Q: What surface does this nanobody cover on its target, a bacterial RelE/StbE family addiction module toxin?

The target is: MRFLYSKNAQKQFKKLDSAIQKRIKDYTQELQKLENPRKRGKALAGNLSGFWRYRVGDYRIICEIIDSELIIYAINITHRSRAYQ

The starting nanobody is: QVQLQESGGGLVQAGGSLRLSCATSTHTSNSKAMAWFRQAPGKEREFVAVLSLIDGSTDYANSVKNRFTISRDNAKNTVYLQMNSLKPEDTAVYYCAASRYLYRARSTSGMDNWGQGTQVTVSS

The predicted pose of the binder on its target:
Amino acid sequence: MRFLYSKNAQKQFKKLDSAIQKRIKDYTQELQKLENPRKRGKALAGNLSGFWRYRVGDYRIICEIIDSELIIYAINITHRSRAYQ
Amino acid sequence: QVQLQESGGGLVQAGGSLRLSCATSTHTSNSKAMAWFRQAPGKEREFVAVLSLIDGSTDYANSVKNRFTISRDNAKNTVYLQMNSLKPEDTAVYYCAASRYLYRARSTSGMDNWGQGTQVTVSS
Repeated sequence: MRFLYSKNAQKQFKKLDSAIQKRIKDYTQELQKLENPRKRGKALAGNLSGFWRYRVGDYRIICEIIDSELIIYAINITHRSRAYQ
Repeated sequence: QVQLQESGGGLVQAGGSLRLSCATSTHTSNSKAMAWFRQAPGKEREFVAVLSLIDGSTDYANSVKNRFTISRDNAKNTVYLQMNSLKPEDTAVYYCAASRYLYRARSTSGMDNWGQGTQVTVSS
């Protein structure tokens, strides 16, 4: 599957330091190789039902998984302590 | 089925304002985005504005940025397009649309449902 970023997620990614940017890139490259991208991460519930969450270090990546298009679409990248749970 | 009905179109002088409304049916539970598109005579339908129903974020075409505002009223299941500082080039049929994905919510091909359109005419 391909891993793509929304404009919002691209802006959030660009604000990260280079070390975490590299870790996210490495993680998403491995994620794209999975036959089932849902073997990692967790489903979200409540108002985010139907979204998937991955973690890289202290950051959460919230995604849509569009199975018909073979796309994992990141919509949000935030520090887990600042997500305001 | 999702039903979208636009209203608020009309004739307005350049520099004026209009507010378009898009009423949605109660069957929009799978929609993640609402958008406005427009089509001028002889041109293709183009993106105007999008609102995420998930986090409330918005985005705009460069040609309307800072003049148009997309918003919603959750109590009425209604999405609005406030159009200020209207120009003759804003003359078009305006369409409300809904998508079940945030992916490609700026593209006509990403929309699952369309309204029938409302005419906006801006005279100089």

A: It covers several strands, a loop and parts of nearby helices. All structures and binding outcomes here are computed rather than measured. Numbering runs sequentially along each chain, without an antibody scheme, and each variant is compared with the parent, the best design so far.

Q: The binder's D59, in CDR2, grazes target K7. Its L102, in CDR3, rests against target F51, E64 and I75, with a backbone hydrogen bond to E64. Is D59E/L102D tighter, looser or the same?

A: Looser, by prediction, with no reliable pose. A carboxylate probably suits the hydrophobic F51 and I75 poorly, though neither substitution is isolated.

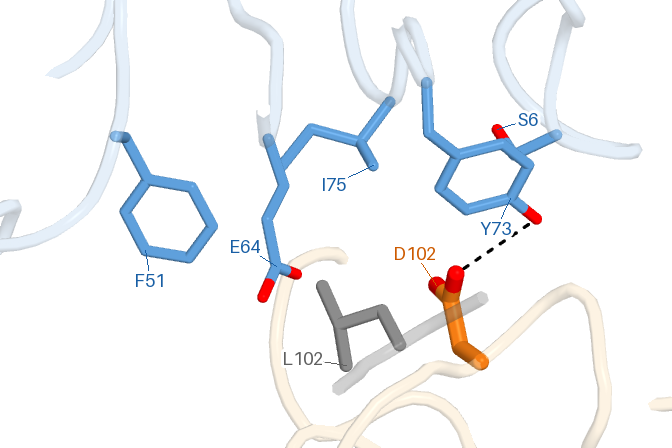
L102D near target F51, E64 and I75, with the old side chain gray, the new one orange and target residues blue. Here and below, any dashes link polar atoms that lie close in one sampled model; a bond that most other predictions lack is treated as absent in the text.

Q: Y103, also in CDR3, lies against target L4, I66, I71 and Y73, and its backbone bonds to E64. L102M/Y103S: keep or toss?

A: Toss; predicted binding worsens. The placement is uncertain, but serine seems too small to cover the ring's hydrophobic patch.

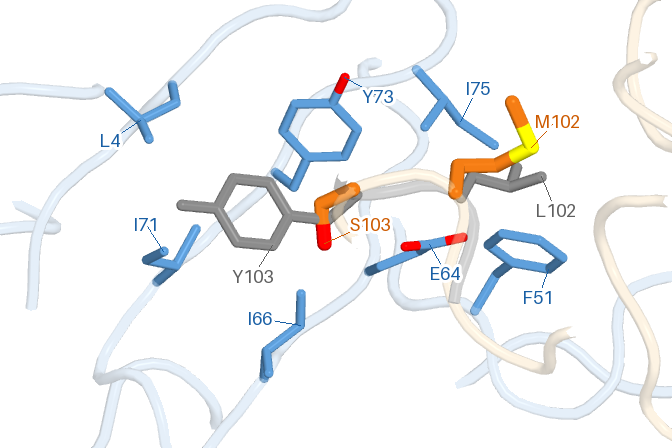
L102M/Y103S among target F51, I66, I71 and Y73.

Q: CDR3's Y101 leans on target E64 and I66. Briefly, what does Y101F/Y103I do to binding?

A: It is expected to impair it, and no dependable contacts emerge. Position 101 loses only a hydroxyl, so the missing ring at 103 is the likelier cause.

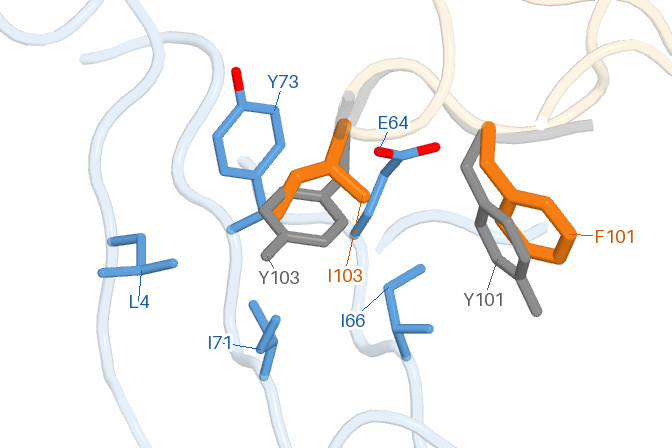
Y101F/Y103I beside target E64, I66, I71 and Y73.

Q: How does L102M/Y103E, replacing the residues against target F51 and I71, affect affinity?

A: Computed affinity decreases, and the pose is unresolved. Glutamate would bring charge into a hydrophobic patch beside the target's acidic E64.

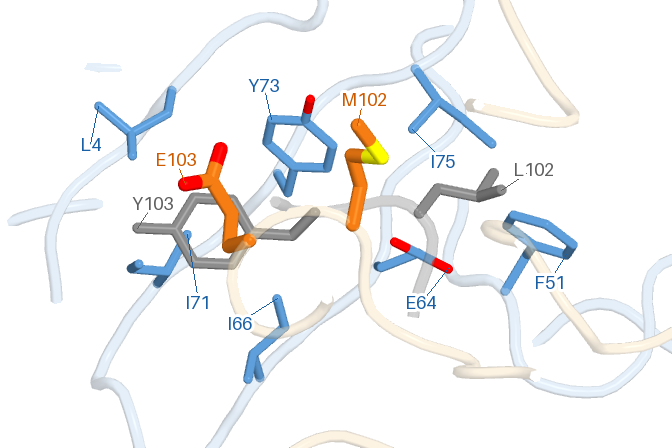
L102M/Y103E with target F51, E64, I66 and I71.

Q: CDR3's R100 only brushes target E64, as binder D59 does target K7. What is the verdict on D59N/R100K?

A: Looser in the model, with no settled placement. Such marginal contacts don't explain the loss.

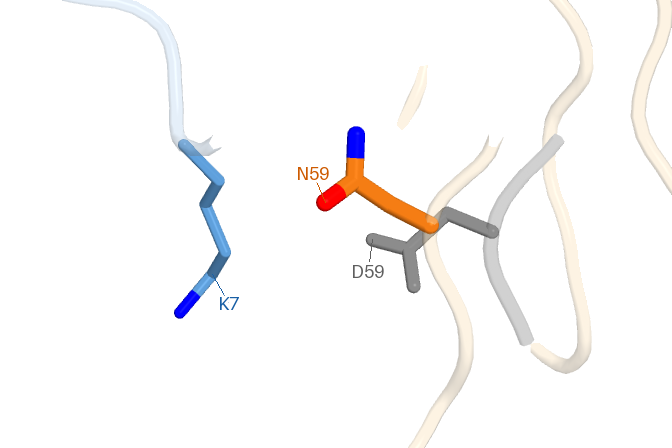
D59N beside target K7.

Q: CDR3's R106 sits near a like charge, target K7, while binder Y101 touches target E64 and I66. Keep or toss Y101D/R106D?

A: Toss; modelled binding worsens and the geometry is unclear. Repulsion between the new D101 and target E64 may outweigh any relief near K7.

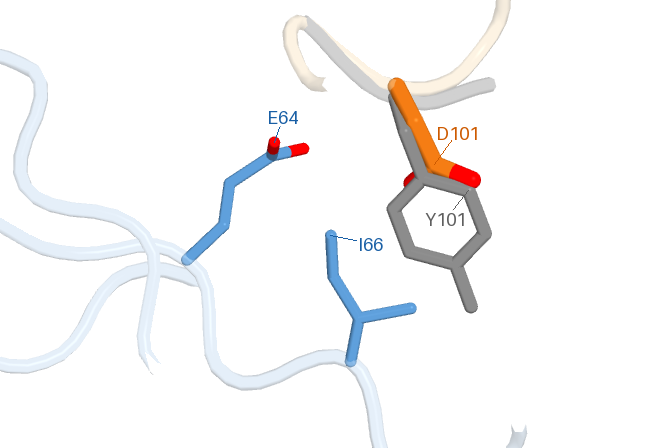
Y101D next to target E64 and I66.

Q: CDR2's D55 has no consistent partner. What about D55W/Y101S, which also removes the ring lying on target E64 and I66?

A: It greatly improves predicted binding and becomes the parent. W55 nestles against target L48, F51, I62, I75 and N76, and S101 hydrogen-bonds to target E64. Binder K32, in CDR1, gains a hydrogen bond to the target's S49 backbone, and binder Y103 gains one to target E69, while binder L102 stops packing against E64. Burying a large indole on hydrophobic surface plausibly drives the gain, though serine may contribute.

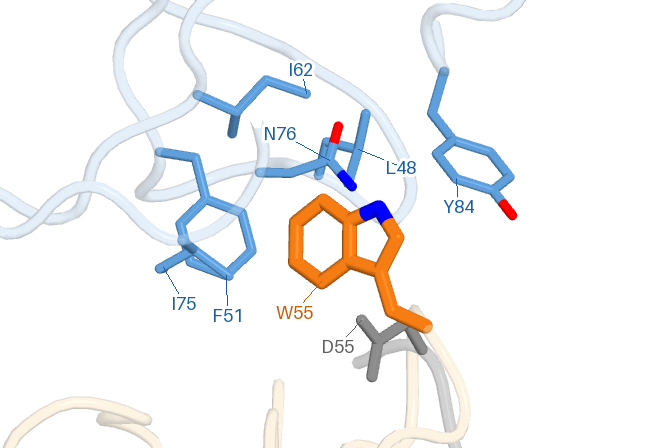
D55W among target L48, F51, I62, I75 and N76.

Q: S101 now bonds to target E64, and Y103 touches target I66, E69, I71 and Y73. How does S101N/Y103M affect affinity?

A: Predicted affinity falls sharply, leaving no trustworthy pose. Flexible methionine may be a poor stand-in for a flat ring, and asparagine may disturb the bond to E64.

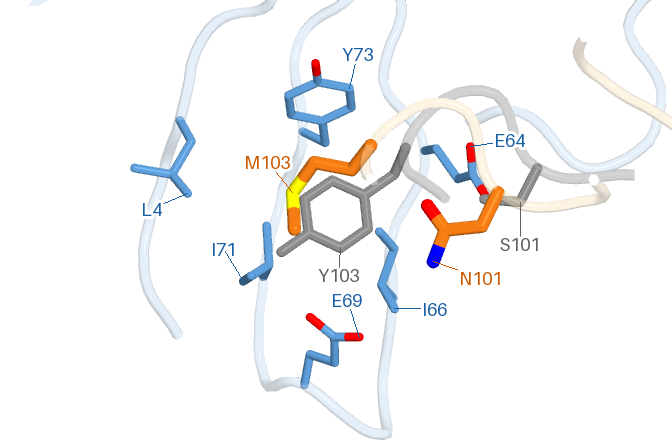
S101N/Y103M near target E64, I66, E69 and Y73.

Q: CDR3's R104 forms a salt bridge with target E69 and a hydrogen bond with S68. Is Y103E/R104Y tighter, looser or the same?

A: Far looser, the model says, without a clear placement. Adding an acid while removing a positive charge probably sets this loop against the target's E64 and E69.

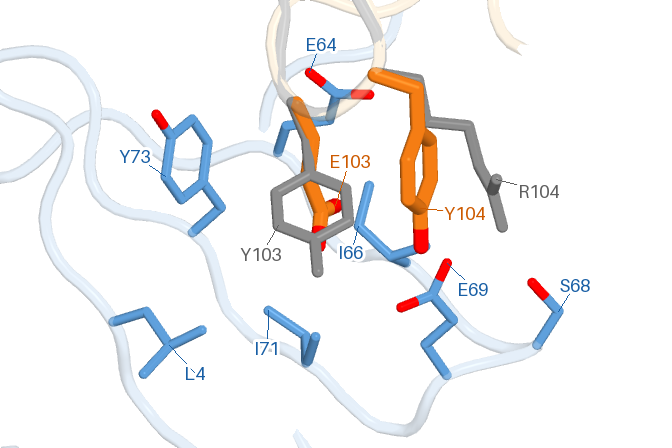
Y103E/R104Y laid onto the parent's pose, near target E64, S68 and E69.

Q: L102 still touches target F51 and I75, whereas CDR3's T108 makes no lasting contact. L102I/T108V: keep or toss?

A: Keep; predicted binding improves, making this the parent. I102 retains both contacts and the backbone bond to target E64, and V108 finds no steady partner. Beta-branched isoleucine might stabilize an extended backbone, but the unchanged contacts don't explain the gain.

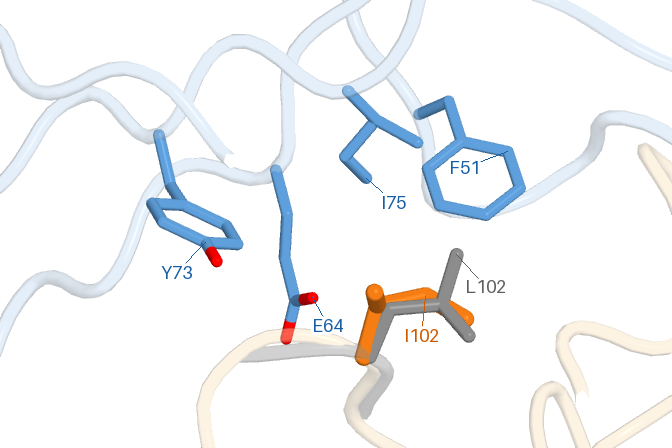
L102I beside target F51, E64 and I75.

Q: CDR2's I54 rests on target L48, and binder D59 now forms a salt bridge with target K7. Briefly, I54V/D59P and binding?

A: It is predicted to impair it severely, with no reliable arrangement. Proline removes the charge facing K7 and restricts the backbone, and either could matter, as could the smaller valine.

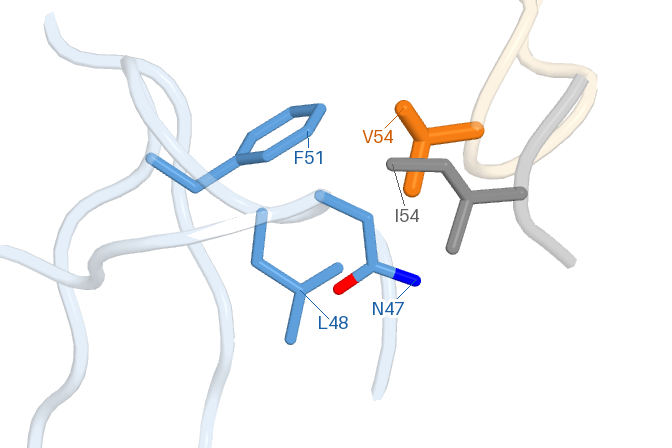
I54V near target N47, L48 and F51.

Q: CDR2's S57 touches target N8, and binder R106 just skims target Y73. What does S57Y/R106I do to affinity?

A: Computed affinity increases, and this becomes the parent. Y57 lies against target N8 and I75 and hydrogen-bonds to Q12 and N76, while I106 has no stable contact. Tyrosine's reach and hydroxyl seem suited to this partly polar area, though removing arginine may also help.

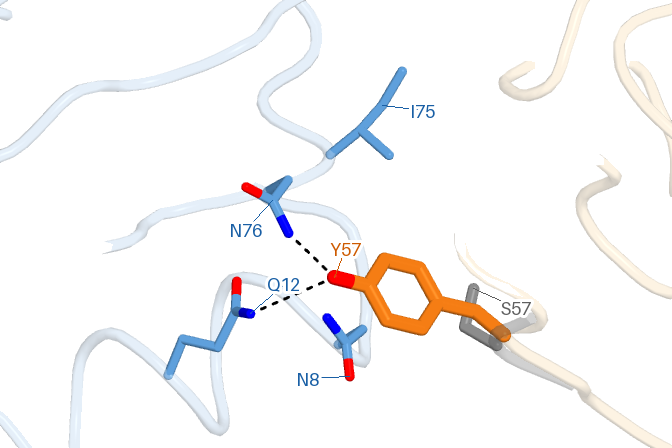
S57Y among target N8, Q12, I75 and N76.

Q: Binder D59 and R104 pair with target K7 and E69, respectively. What is the verdict on D59Y/R104Q?

A: Much looser, as modelled, with the pose in doubt. Neither replacement is charged, so losing both salt bridges is a reasonable explanation.

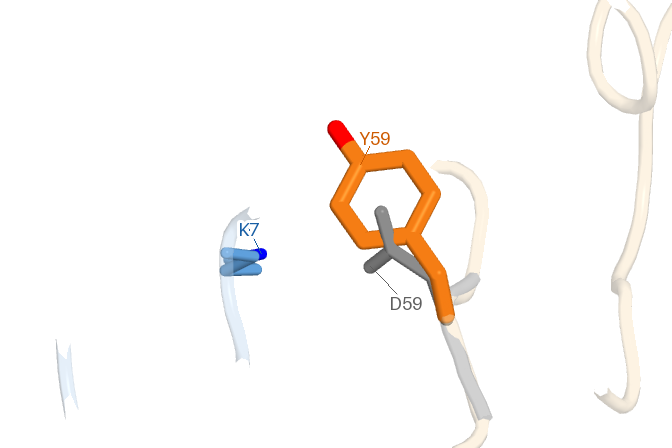
D59Y laid onto the parent's pose, beside target K7.

Q: I54 now contacts target L48 and F51, and Y103 hydrogen-bonds to target E69 alongside its ring contacts. Keep or toss I54V/Y103F?

A: Either; predicted binding is about the same, so the parent stays. V54 touches only L48. F103 loses the E69 bond but keeps target I66, I71 and Y73 and the backbone bond to E64. The ring therefore seems to matter more than its hydroxyl, and proline looks the likelier culprit in I54V/D59P.

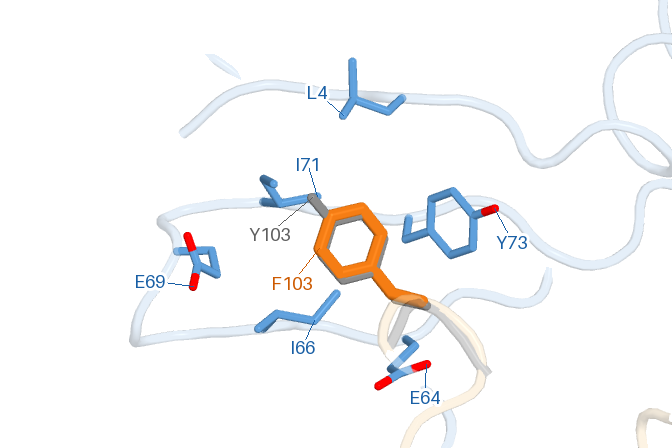
Y103F with target I66, E69, I71 and Y73.

Q: I54R/D59A changes the residue on target L48 and F51 and the one paired with target K7. What happens to binding?

A: It is expected to suffer badly, and no convincing pose appears. Arginine would put charge against hydrophobic side chains, while alanine cannot form the salt bridge. Either could be responsible.

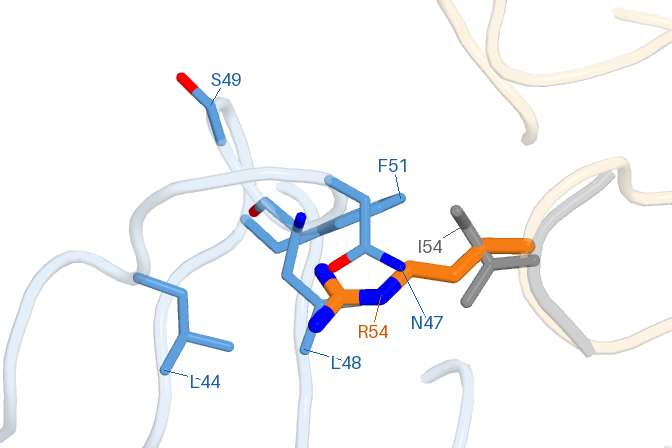
I54R laid onto the parent's pose, near target L48, S49 and F51.

Q: How does affinity respond to I54L/Y103I, which alters that same L48 and F51 contact and the ring on target I66, I71 and Y73?

A: Predicted affinity drops steeply. L54 keeps only L48. I103 retains target Y73 and the backbone bond to E64, but trades I66 and I71 for S6 and I75. Binder I102 loses target I75, and binder R104 loses its salt bridge to target E69. This suggests that replacing the ring shifts CDR3, though leucine may share the blame.

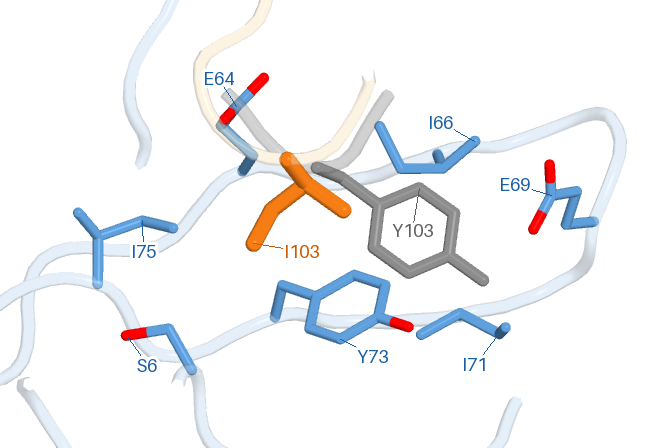
Y103I among target S6, I66, I71, Y73 and I75.

Q: Which design comes out best overall?

A: The one carrying D55W/S57Y/Y101S/L102I/R106I/T108V, which has a confidently modelled interface and is predicted to bind far better than the start.

Its sequence is: QVQLQESGGGLVQAGGSLRLSCATSTHTSNSKAMAWFRQAPGKEREFVAVLSLIWGYTDYANSVKNRFTISRDNAKNTVYLQMNSLKPEDTAVYYCAASRSIYRAISVSGMDNWGQGTQVTVSS

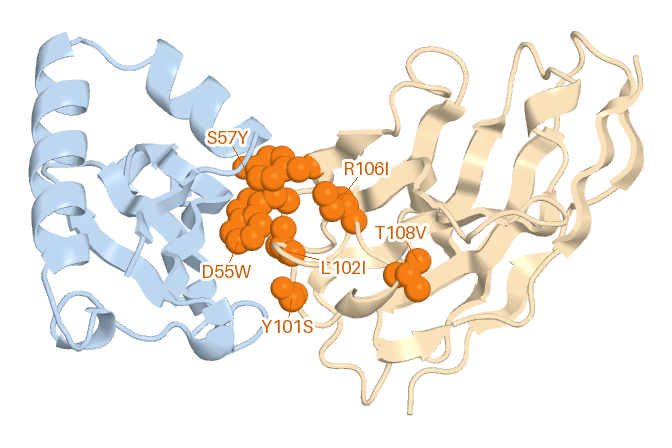
The final complex, with the target pale blue, the binder pale orange and side chains that differ from the start as orange spheres.

Q: What does this target want from a binder?

A: The predictions favor hydrophobic coverage bordered by matching polar groups, although paired substitutions leave individual contributions uncertain. In CDR2, that means tryptophan at 55 against target L48, F51, I62 and I75, isoleucine or valine at 54, and tyrosine at 57 reaching target Q12 and N76.

In CDR3, they favor a small hydrogen-bonding residue at 101, isoleucine at 102, and tyrosine or phenylalanine at 103 over target I66, I71 and Y73, with the backbones of 102 and 103 bonding to target E64. An acid at binder position 59 and arginine at 104 complement target K7 and E69.

They disfavor variants that lose the ring at 103, give up those salt bridges, put arginine at 54, or introduce acids at 101 to 103.